Client: The target is a bacterial DUF1828 domain-containing protein: MNANIRNRLNIEIKKAYYVFTRYKSPCTFAILYHEEELHVAKLGEFVRISDHLLKVDDNHYFINFAFTEQNGAFKASQNLILYLDKHFNNRTSCIAVDTFDSTHSSTIVINRLMQILQEIKKDPYSRIEDENILNGLV
The starting nanobody, numbered sequentially along its chain, is: QVQLQESGGGLVQPGGSLRLSCAASGSIADFYYVGWYRQPPGKQREWVATIYRNGRLRYADSVKGRFAISRDNAKNTVYLQMNDLKPEDTAVYYCNARQGGRQSWGQGTQVTVSS

Computed backbone of the complex, before any changes:
Amino acid sequence: MNANIRNRLNIEIKKAYYVFTRYKSPCTFAILYHEEELHVAKLGEFVRISDHLLKVDDNHYFINFAFTEQNGAFKASQNLILYLDKHFNNRTSCIAVDTFDSTHSSTIVINRLMQILQEIKKDPYSRIEDENILNGLV
Amino acid sequence: QVQLQESGGGLVQPGGSLRLSCAASGSIADFYYVGWYRQPPGKQREWVATIYRNGRLRYADSVKGRFAISRDNAKNTVYLQMNDLKPEDTAVYYCNARQGGRQSWGQGTQVTVSS
């Protein structure tokens, strides 16, 4: 991940922490893996206007589900997978969703989400997982 | 919203066994995972074991080889078989699951391992 993308992710996460601190508004972070080419404009059709999207690389998007607690973000991720499966006519996308914890650095947030994605990819039937899949990993 | 109810806790001597049950109000066949956590007296809640939808099992290092998690889809119940119990296993045990879009917790069952 290049330094420019890291800086933009850090800014997005810190802005979300500021909003939480000031307004107690919930948010939930996720990373989408997509095997096929996915332009941000197309992805934008499948999420809410309040959701913030940031392309991480050719196969990954960071998503901030603004004003959304983890259960809502997990449901939104289920809907997003359905839209992407229909759009690609395949089953090659997956989503990591984490619990919100404002004590985490941006590095910890991204590393945890990437670790969740790595565990999803080990199971051909897994499409969406939360932080529970990190239990017991070293 | 699924409801989870733990049972099977109690007082047992060191080296003894207990089987905990986590009964769900809905079908567990479509759960993303069901897990067990415990909260020892005066300590933070800690993870114990998880069974995933695909059947994969994971255990905390402190319980590997002594505890076994399993499920019975027909009874909508997940079990934690606890063998060779030690005083440090004393805790309130909670089950936790994600079904549909929601994560749920049970109310807990007390396990006490004491001479």

Consultant: All structures and outcomes here are computed rather than measured, with each effect coming from a comparison of predicted interfaces.

Client: What do the binder edits N54S and Q103R do in the first round?

Consultant: They are predicted to strengthen binding, so this variant becomes the reference. In CDR2, Ser54 keeps the hydrogen bond Asn54 made to target Asp123, with less packing. In CDR3, Gln103 hydrogen-bonded to target Asp130, whereas Arg103 forms salt bridges with Asp130 and Glu131 and a hydrogen bond to target Thr99. A positive charge plausibly suits this acidic patch, though the edits share the credit.

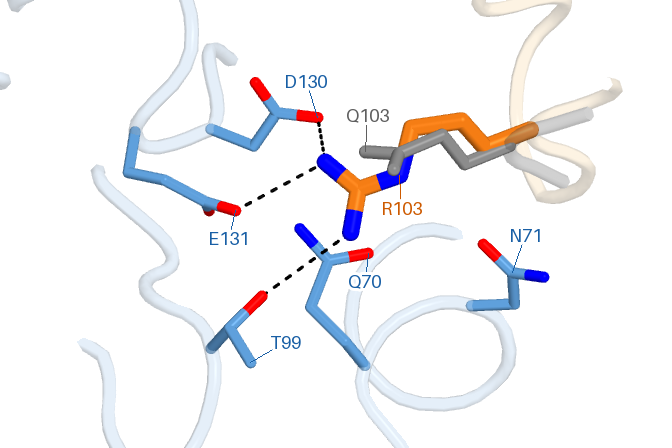
Q103R is shown with the old side chain in gray, the new one in orange, and target residues including Asp130 and Glu131 in blue. Here and below, any dashes link polar atoms that lie close in one sampled model; some don't hold up in repeat predictions, and the text doesn't count them.

Client: What about Y52Q with R98Y?

Consultant: The pair is far inferior by the score, so the reference stays. Tyr52 in CDR2 hydrogen-bonded to target Asn132 and lay against Ile133. Arg98 in CDR3 bonded to target Gln70 and Asn71, rested on Phe74 and paired with Asp130, a charge pairing tyrosine cannot supply. The variant has no reliable placement, so its contacts are unknown.

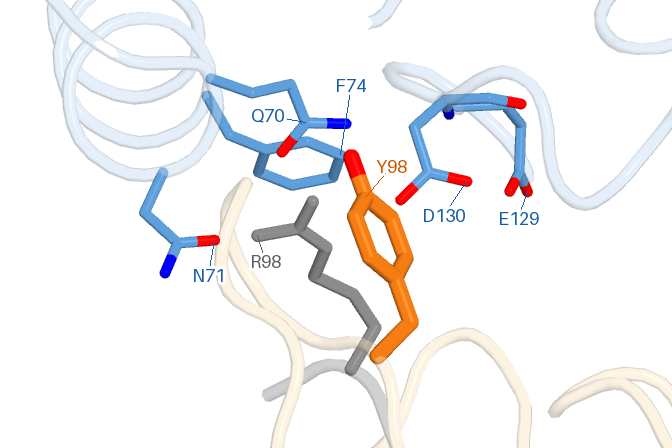
R98Y is overlaid on the reference pose near target Gln70, Asn71, Phe74 and Asp130.

Client: And Y32F with R58N?

Consultant: This variant underperforms in silico. Phe32 in CDR1 still leans on target Phe74 but lacks the hydroxyl that bonded to Gln78. In CDR2, Asn58 reaches the backbone of target Asn135 but gives up arginine's salt bridge to Glu119 and its contacts with Ile133 and Leu137. Either edit could be responsible.

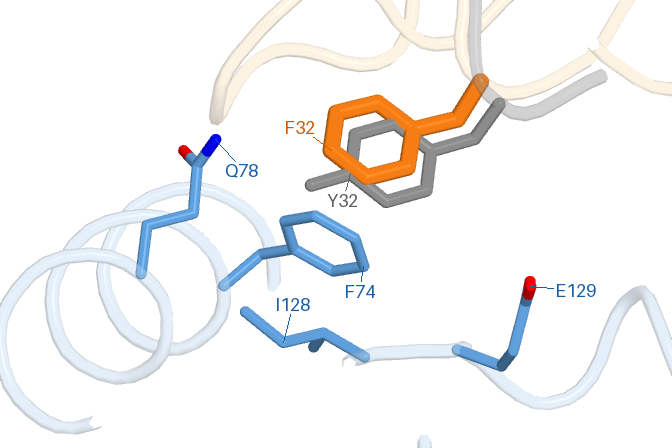
Y32F is shown beside target Phe74 and Gln78.

Client: How do T50N and R56K fare in CDR2?

Consultant: They are predicted to weaken binding. Thr50 only grazed target Asn132, and Asn50 hydrogen-bonds to it, but framework Tyr37 loses its own bond there, so the gain may be merely an exchange. Lys56 drops arginine's faint contact with target Glu119 and Ile133.

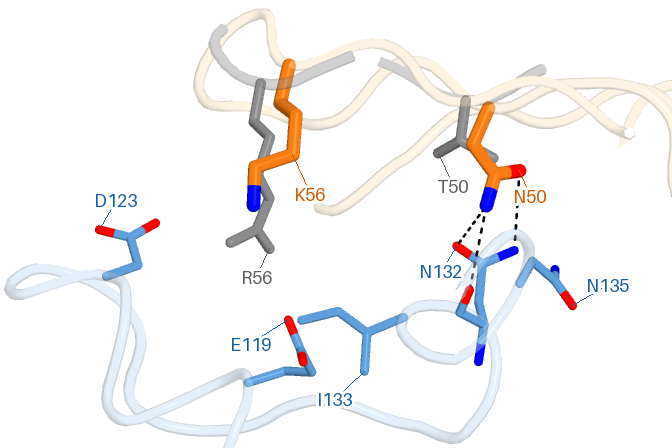
T50N and R56K are shown with target Glu119, Asn132 and Ile133.

Client: What happens with Y32I and R103N?

Consultant: The prediction is that they are severely damaging, and the binder finds no dependable position. Isoleucine lacks the ring and hydroxyl that Tyr32 offered target Phe74 and Gln78. Short, neutral asparagine cannot reproduce Arg103's salt bridges to target Asp130 and Glu131. Both losses may matter.

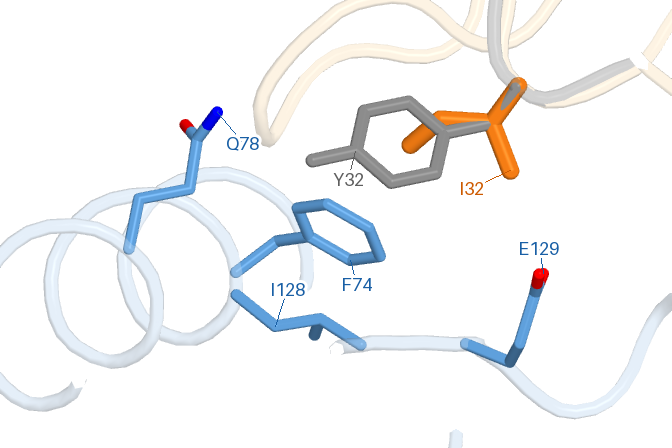
Y32I is overlaid on the reference pose beside target Phe74 and Gln78.

Client: Suppose R98Y is paired with G100R?

Consultant: That variant underperforms badly in silico, with an uncertain binding arrangement. Arg98's network around target Asp130 is again removed, while Gly100 in CDR3, which only brushed target Phe74 and Gln78, becomes bulky. The shared R98Y is a suspect, but it has not appeared alone.

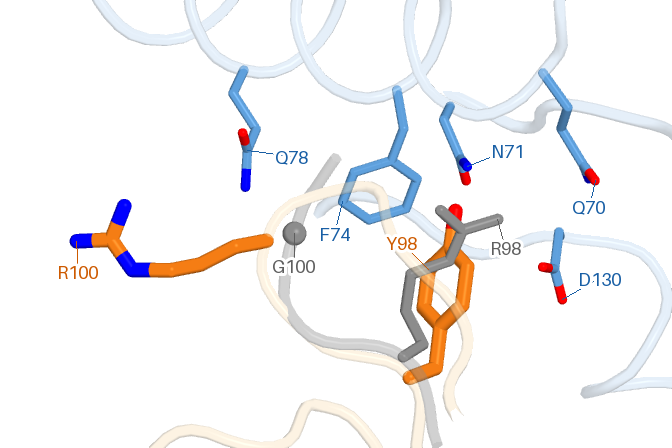
R98Y and G100R are shown with target Asn71, Phe74, Gln78 and Asp130.

Client: What about G101T with R103Q, both in CDR3?

Consultant: They are inferior by the score. Thr101 settles against target Lys75, which glycine hardly reached. Restoring Gln103 trades the salt bridges to target Asp130 and Glu131 for a hydrogen bond to Asp130. That fits a preference for positive charge here, although threonine may carry its own cost.

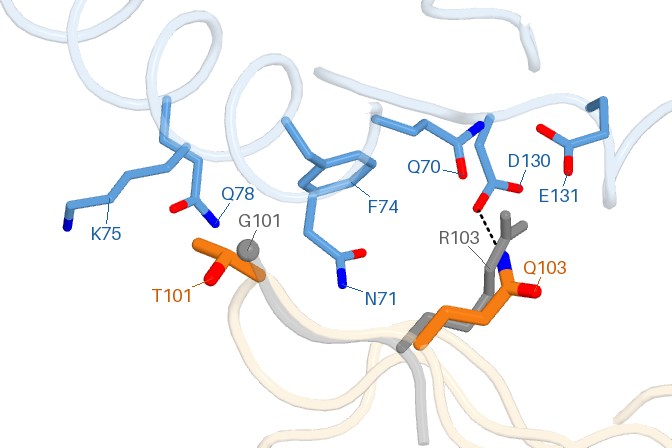
R103Q and G101T are shown with target Lys75, Asp130 and Glu131.

Client: And Y32S with T50I?

Consultant: Binding is predicted to weaken sharply, and no trustworthy complex emerges. Serine keeps a hydroxyl but is probably too short to replace Tyr32 against target Phe74 and Gln78. Ile50 also puts a larger, nonpolar group where threonine sat near target Asn132.

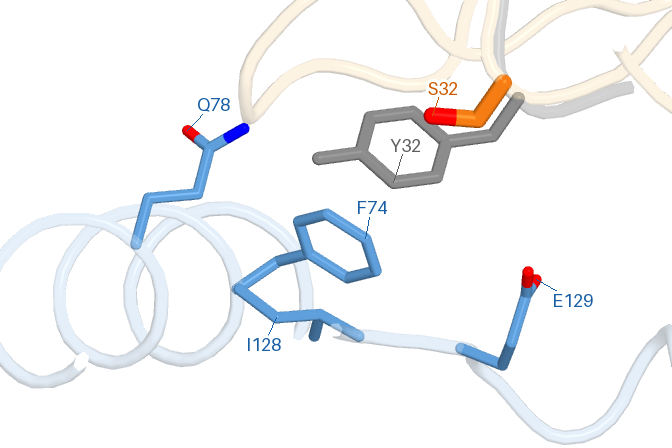
Y32S is shown near target Phe74 and Gln78.

Client: What comes of V34T and R102A?

Consultant: The pair outperforms the reference in silico and replaces it. The contacts do not explain why. Position 34 in CDR1 has no lasting target contact either way, and position 102 in CDR3 still only skims target Asn71. Binder Arg58 loses its salt bridge to target Glu119, which pairs with binder Arg56 in this new reference.

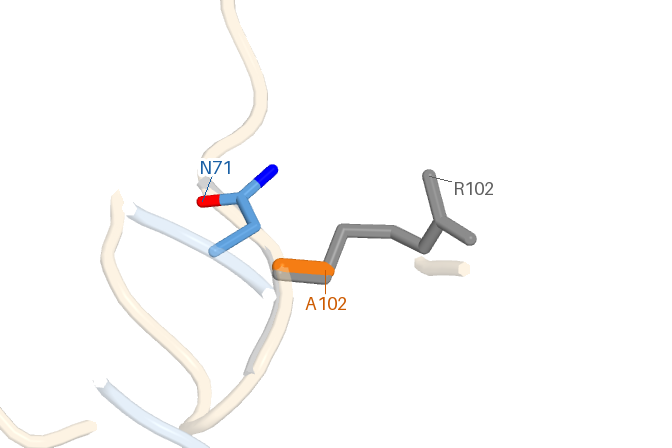
R102A is shown next to target Asn71.

Client: How about Y33G with G101R?

Consultant: They are predicted to be very damaging, and the binder shifts. Tyr33 in CDR1 hydrogen-bonded to target Asp130 and covered it and Asn132, while glycine makes no stable contact. Arg101 gains contacts with target Asn71 and Phe74, but binder Tyr32 leaves Phe74 and Gln78 for target Tyr125, Ile133 and Val138. The new contacts apparently cannot compensate.

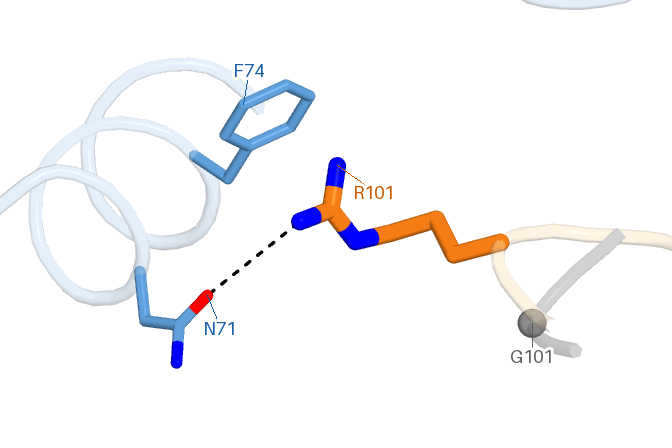
G101R is shown near target Asn71 and Phe74, with the old binder laid onto the new pose.

Client: What if R98Y and R103N come together?

Consultant: By the score the result is far inferior, with no convincing placement on the target. Both arginines formed salt bridges with target Asp130, and Arg103 also reached Glu131. Neutral replacements presumably leave that acidic patch without charged partners.

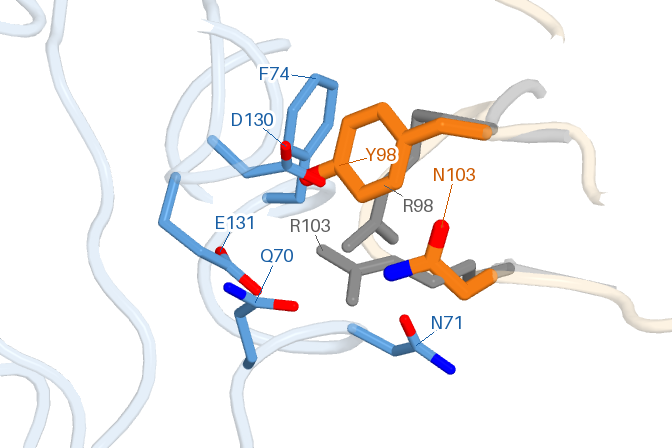
R98Y and R103N are overlaid on the reference pose near target Gln70, Asp130 and Glu131.

Client: And R56N with G100A?

Consultant: This combination underperforms by a wide margin in silico. Asn56 loses the salt bridge to target Glu119, though binder Arg58 picks it up. Nearby, binder Tyr52 lets go of target Asn132 and Ile133, and binder Ser54 of target Asp123. Ala100 touches the target as lightly as glycine did, so the loosened CDR2 looks the likelier cause.

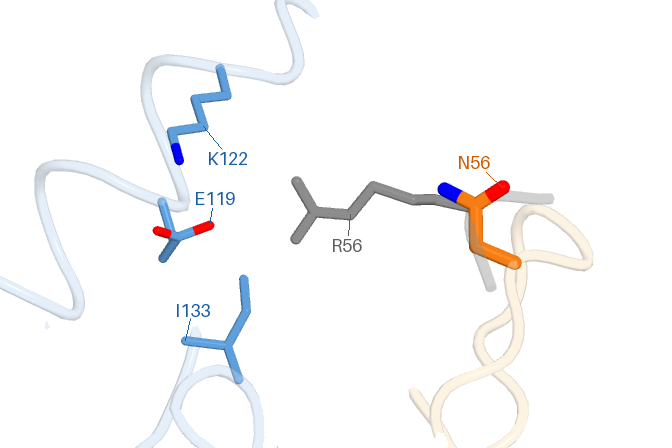
R56N is shown with target Glu119, Lys122 and Ile133.

Client: What do R56K and G101A give?

Consultant: They are predicted to weaken binding. Ala101 gains packing against target Phe74 and Lys75, but Lys56, despite its charge, does not hold target Glu119. Binder Tyr52 and Ser54 also lose contacts with target Ile133 and Asp123, respectively. Arginine's longer reach and broader charged tip may be what position 56 needs.

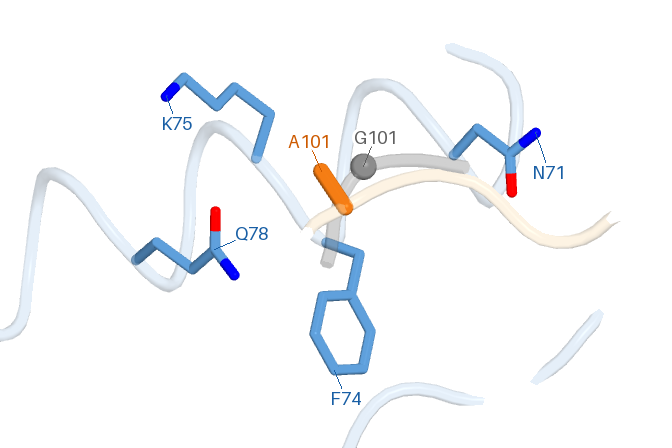
G101A is shown beside target Phe74 and Lys75.

Client: How does G100D with R103N compare?

Consultant: It is far inferior by the score. Asn103 only grazes target Asn71 and Asp130, losing the salt bridges and the hydrogen bond to Gln70. Asp100 adds a negative charge without improving on glycine's faint contact with target Phe74 and Gln78.

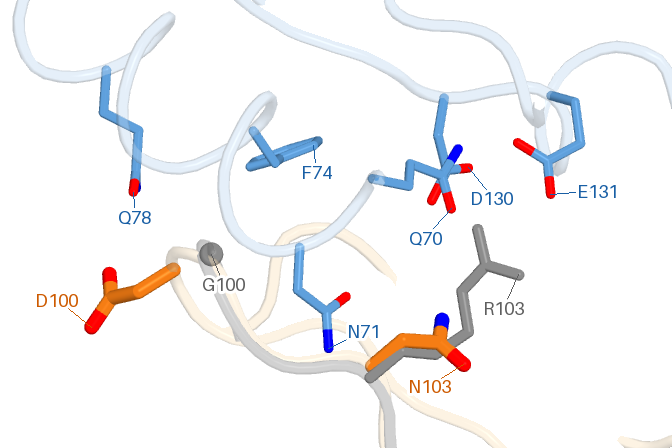
R103N and G100D are shown with target Phe74, Gln78, Asp130 and Glu131.

Client: What about A29S with G100A?

Consultant: These edits are predicted to be advantageous and are carried into the reference. Position 29 in CDR1 stays clear of the target. Ala100 now nestles against target Lys75 and Gln78, with a backbone-to-backbone hydrogen bond to Lys75, and binder Tyr52 gains packing on target Glu129. A methyl group may fit this helix surface well, but alanine made no such contacts alongside R56N, so any benefit seems to depend on context.

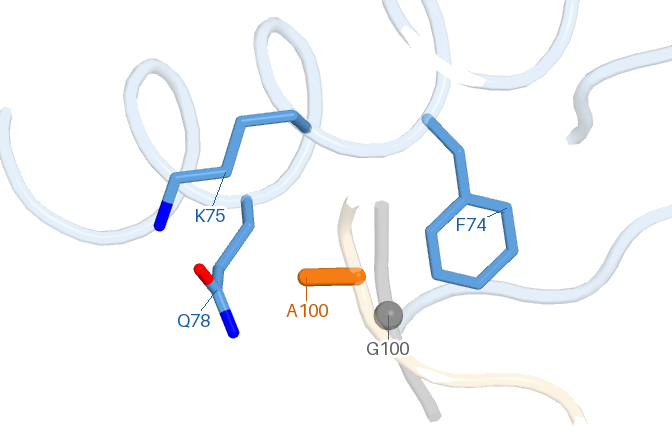
G100A is shown with target Phe74, Lys75 and Gln78.

Client: And Y33R with Y52W?

Consultant: They underperform in silico. Arg33 turns tyrosine's hydrogen bond with target Asp130 into a salt bridge, but binder Arg103 loses its own, suggesting competition for that aspartate. Trp52 still lies on target Ile133, but hydrogen-bonds to Glu129 instead of Asn132.

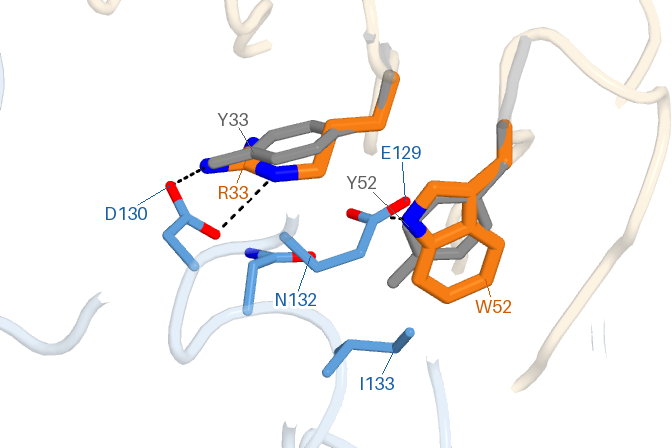
Y52W and Y33R are shown with target Glu129, Asp130, Asn132 and Ile133.

Client: What happens with Y33W and A100P?

Consultant: Binding is predicted to weaken greatly. Trp33 stays against target Asn132 but hydrogen-bonds to Glu129 instead of Asp130. Pro100, which has no backbone NH and stiffens the loop, loses alanine's hydrogen bond and packing with target Lys75. Binder Tyr32 also comes away from target Phe74 and Gln78, so the disturbance spreads beyond the edited positions.

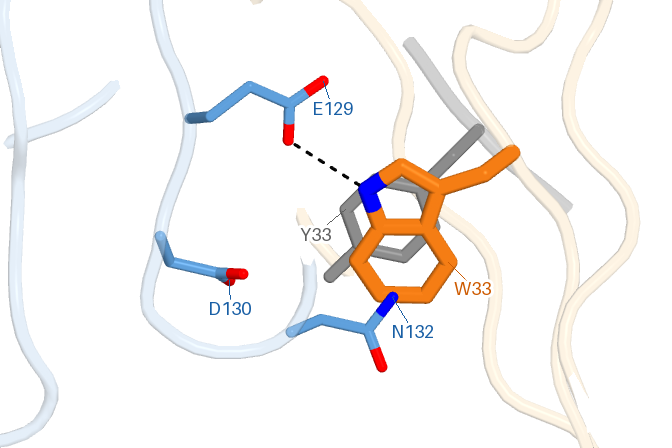
Y33W is shown with target Glu129, Asp130 and Asn132.

Client: Which design is best overall?

Consultant: The one carrying A29S, V34T, N54S, G100A, R102A and Q103R. It is far superior to the start by the score, and its interface is predicted with confidence: QVQLQESGGGLVQPGGSLRLSCAASGSISDFYYTGWYRQPPGKQREWVATIYRSGRLRYADSVKGRFAISRDNAKNTVYLQMNDLKPEDTAVYYCNARQAGARSWGQGTQVTVSS

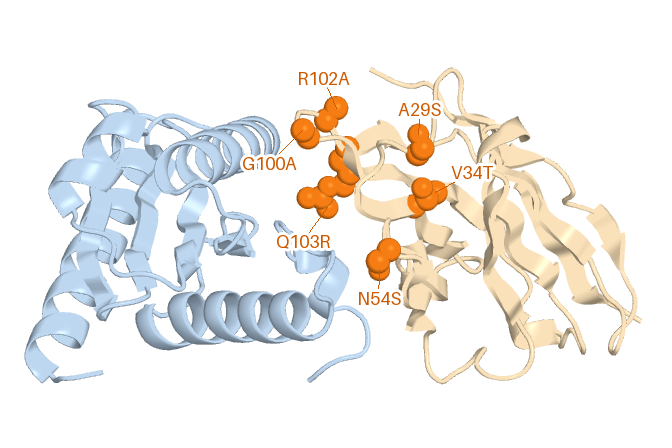
The final complex has the target in pale blue, the binder in pale orange, and side chains changed from the start as orange spheres.

Client: So what does this target want from a binder?

Consultant: The predictions favor arginines at binder positions 98 and 103, facing target Asp130 and Glu131 and bonding to Gln70 and Asn71. They favor tyrosines, which combine a ring with a hydroxyl, at 32 against target Phe74 and Gln78, at 33 against Asp130 and Asn132, and at 52 against Glu129, Asn132 and Ile133.

Around that core, the preferred binder has Arg56 for target Glu119, Arg58 for the backbone of target Ile133 and Asn135, and a small polar Ser54 for target Asp123. Framework Tyr37 and Trp47, never edited, meet the target from Asn132 to Gly136. Small residues appear to suit the CDR3 tip, with alanine at 100 and glycine at 101.

The predictions argue against neutralizing those arginines, using lysine at 56, replacing the tyrosines, or putting a charge or proline at 100. A new contact that displaces an existing one also tends not to pay. Because every round changes two residues, these preferences for individual positions remain inferences.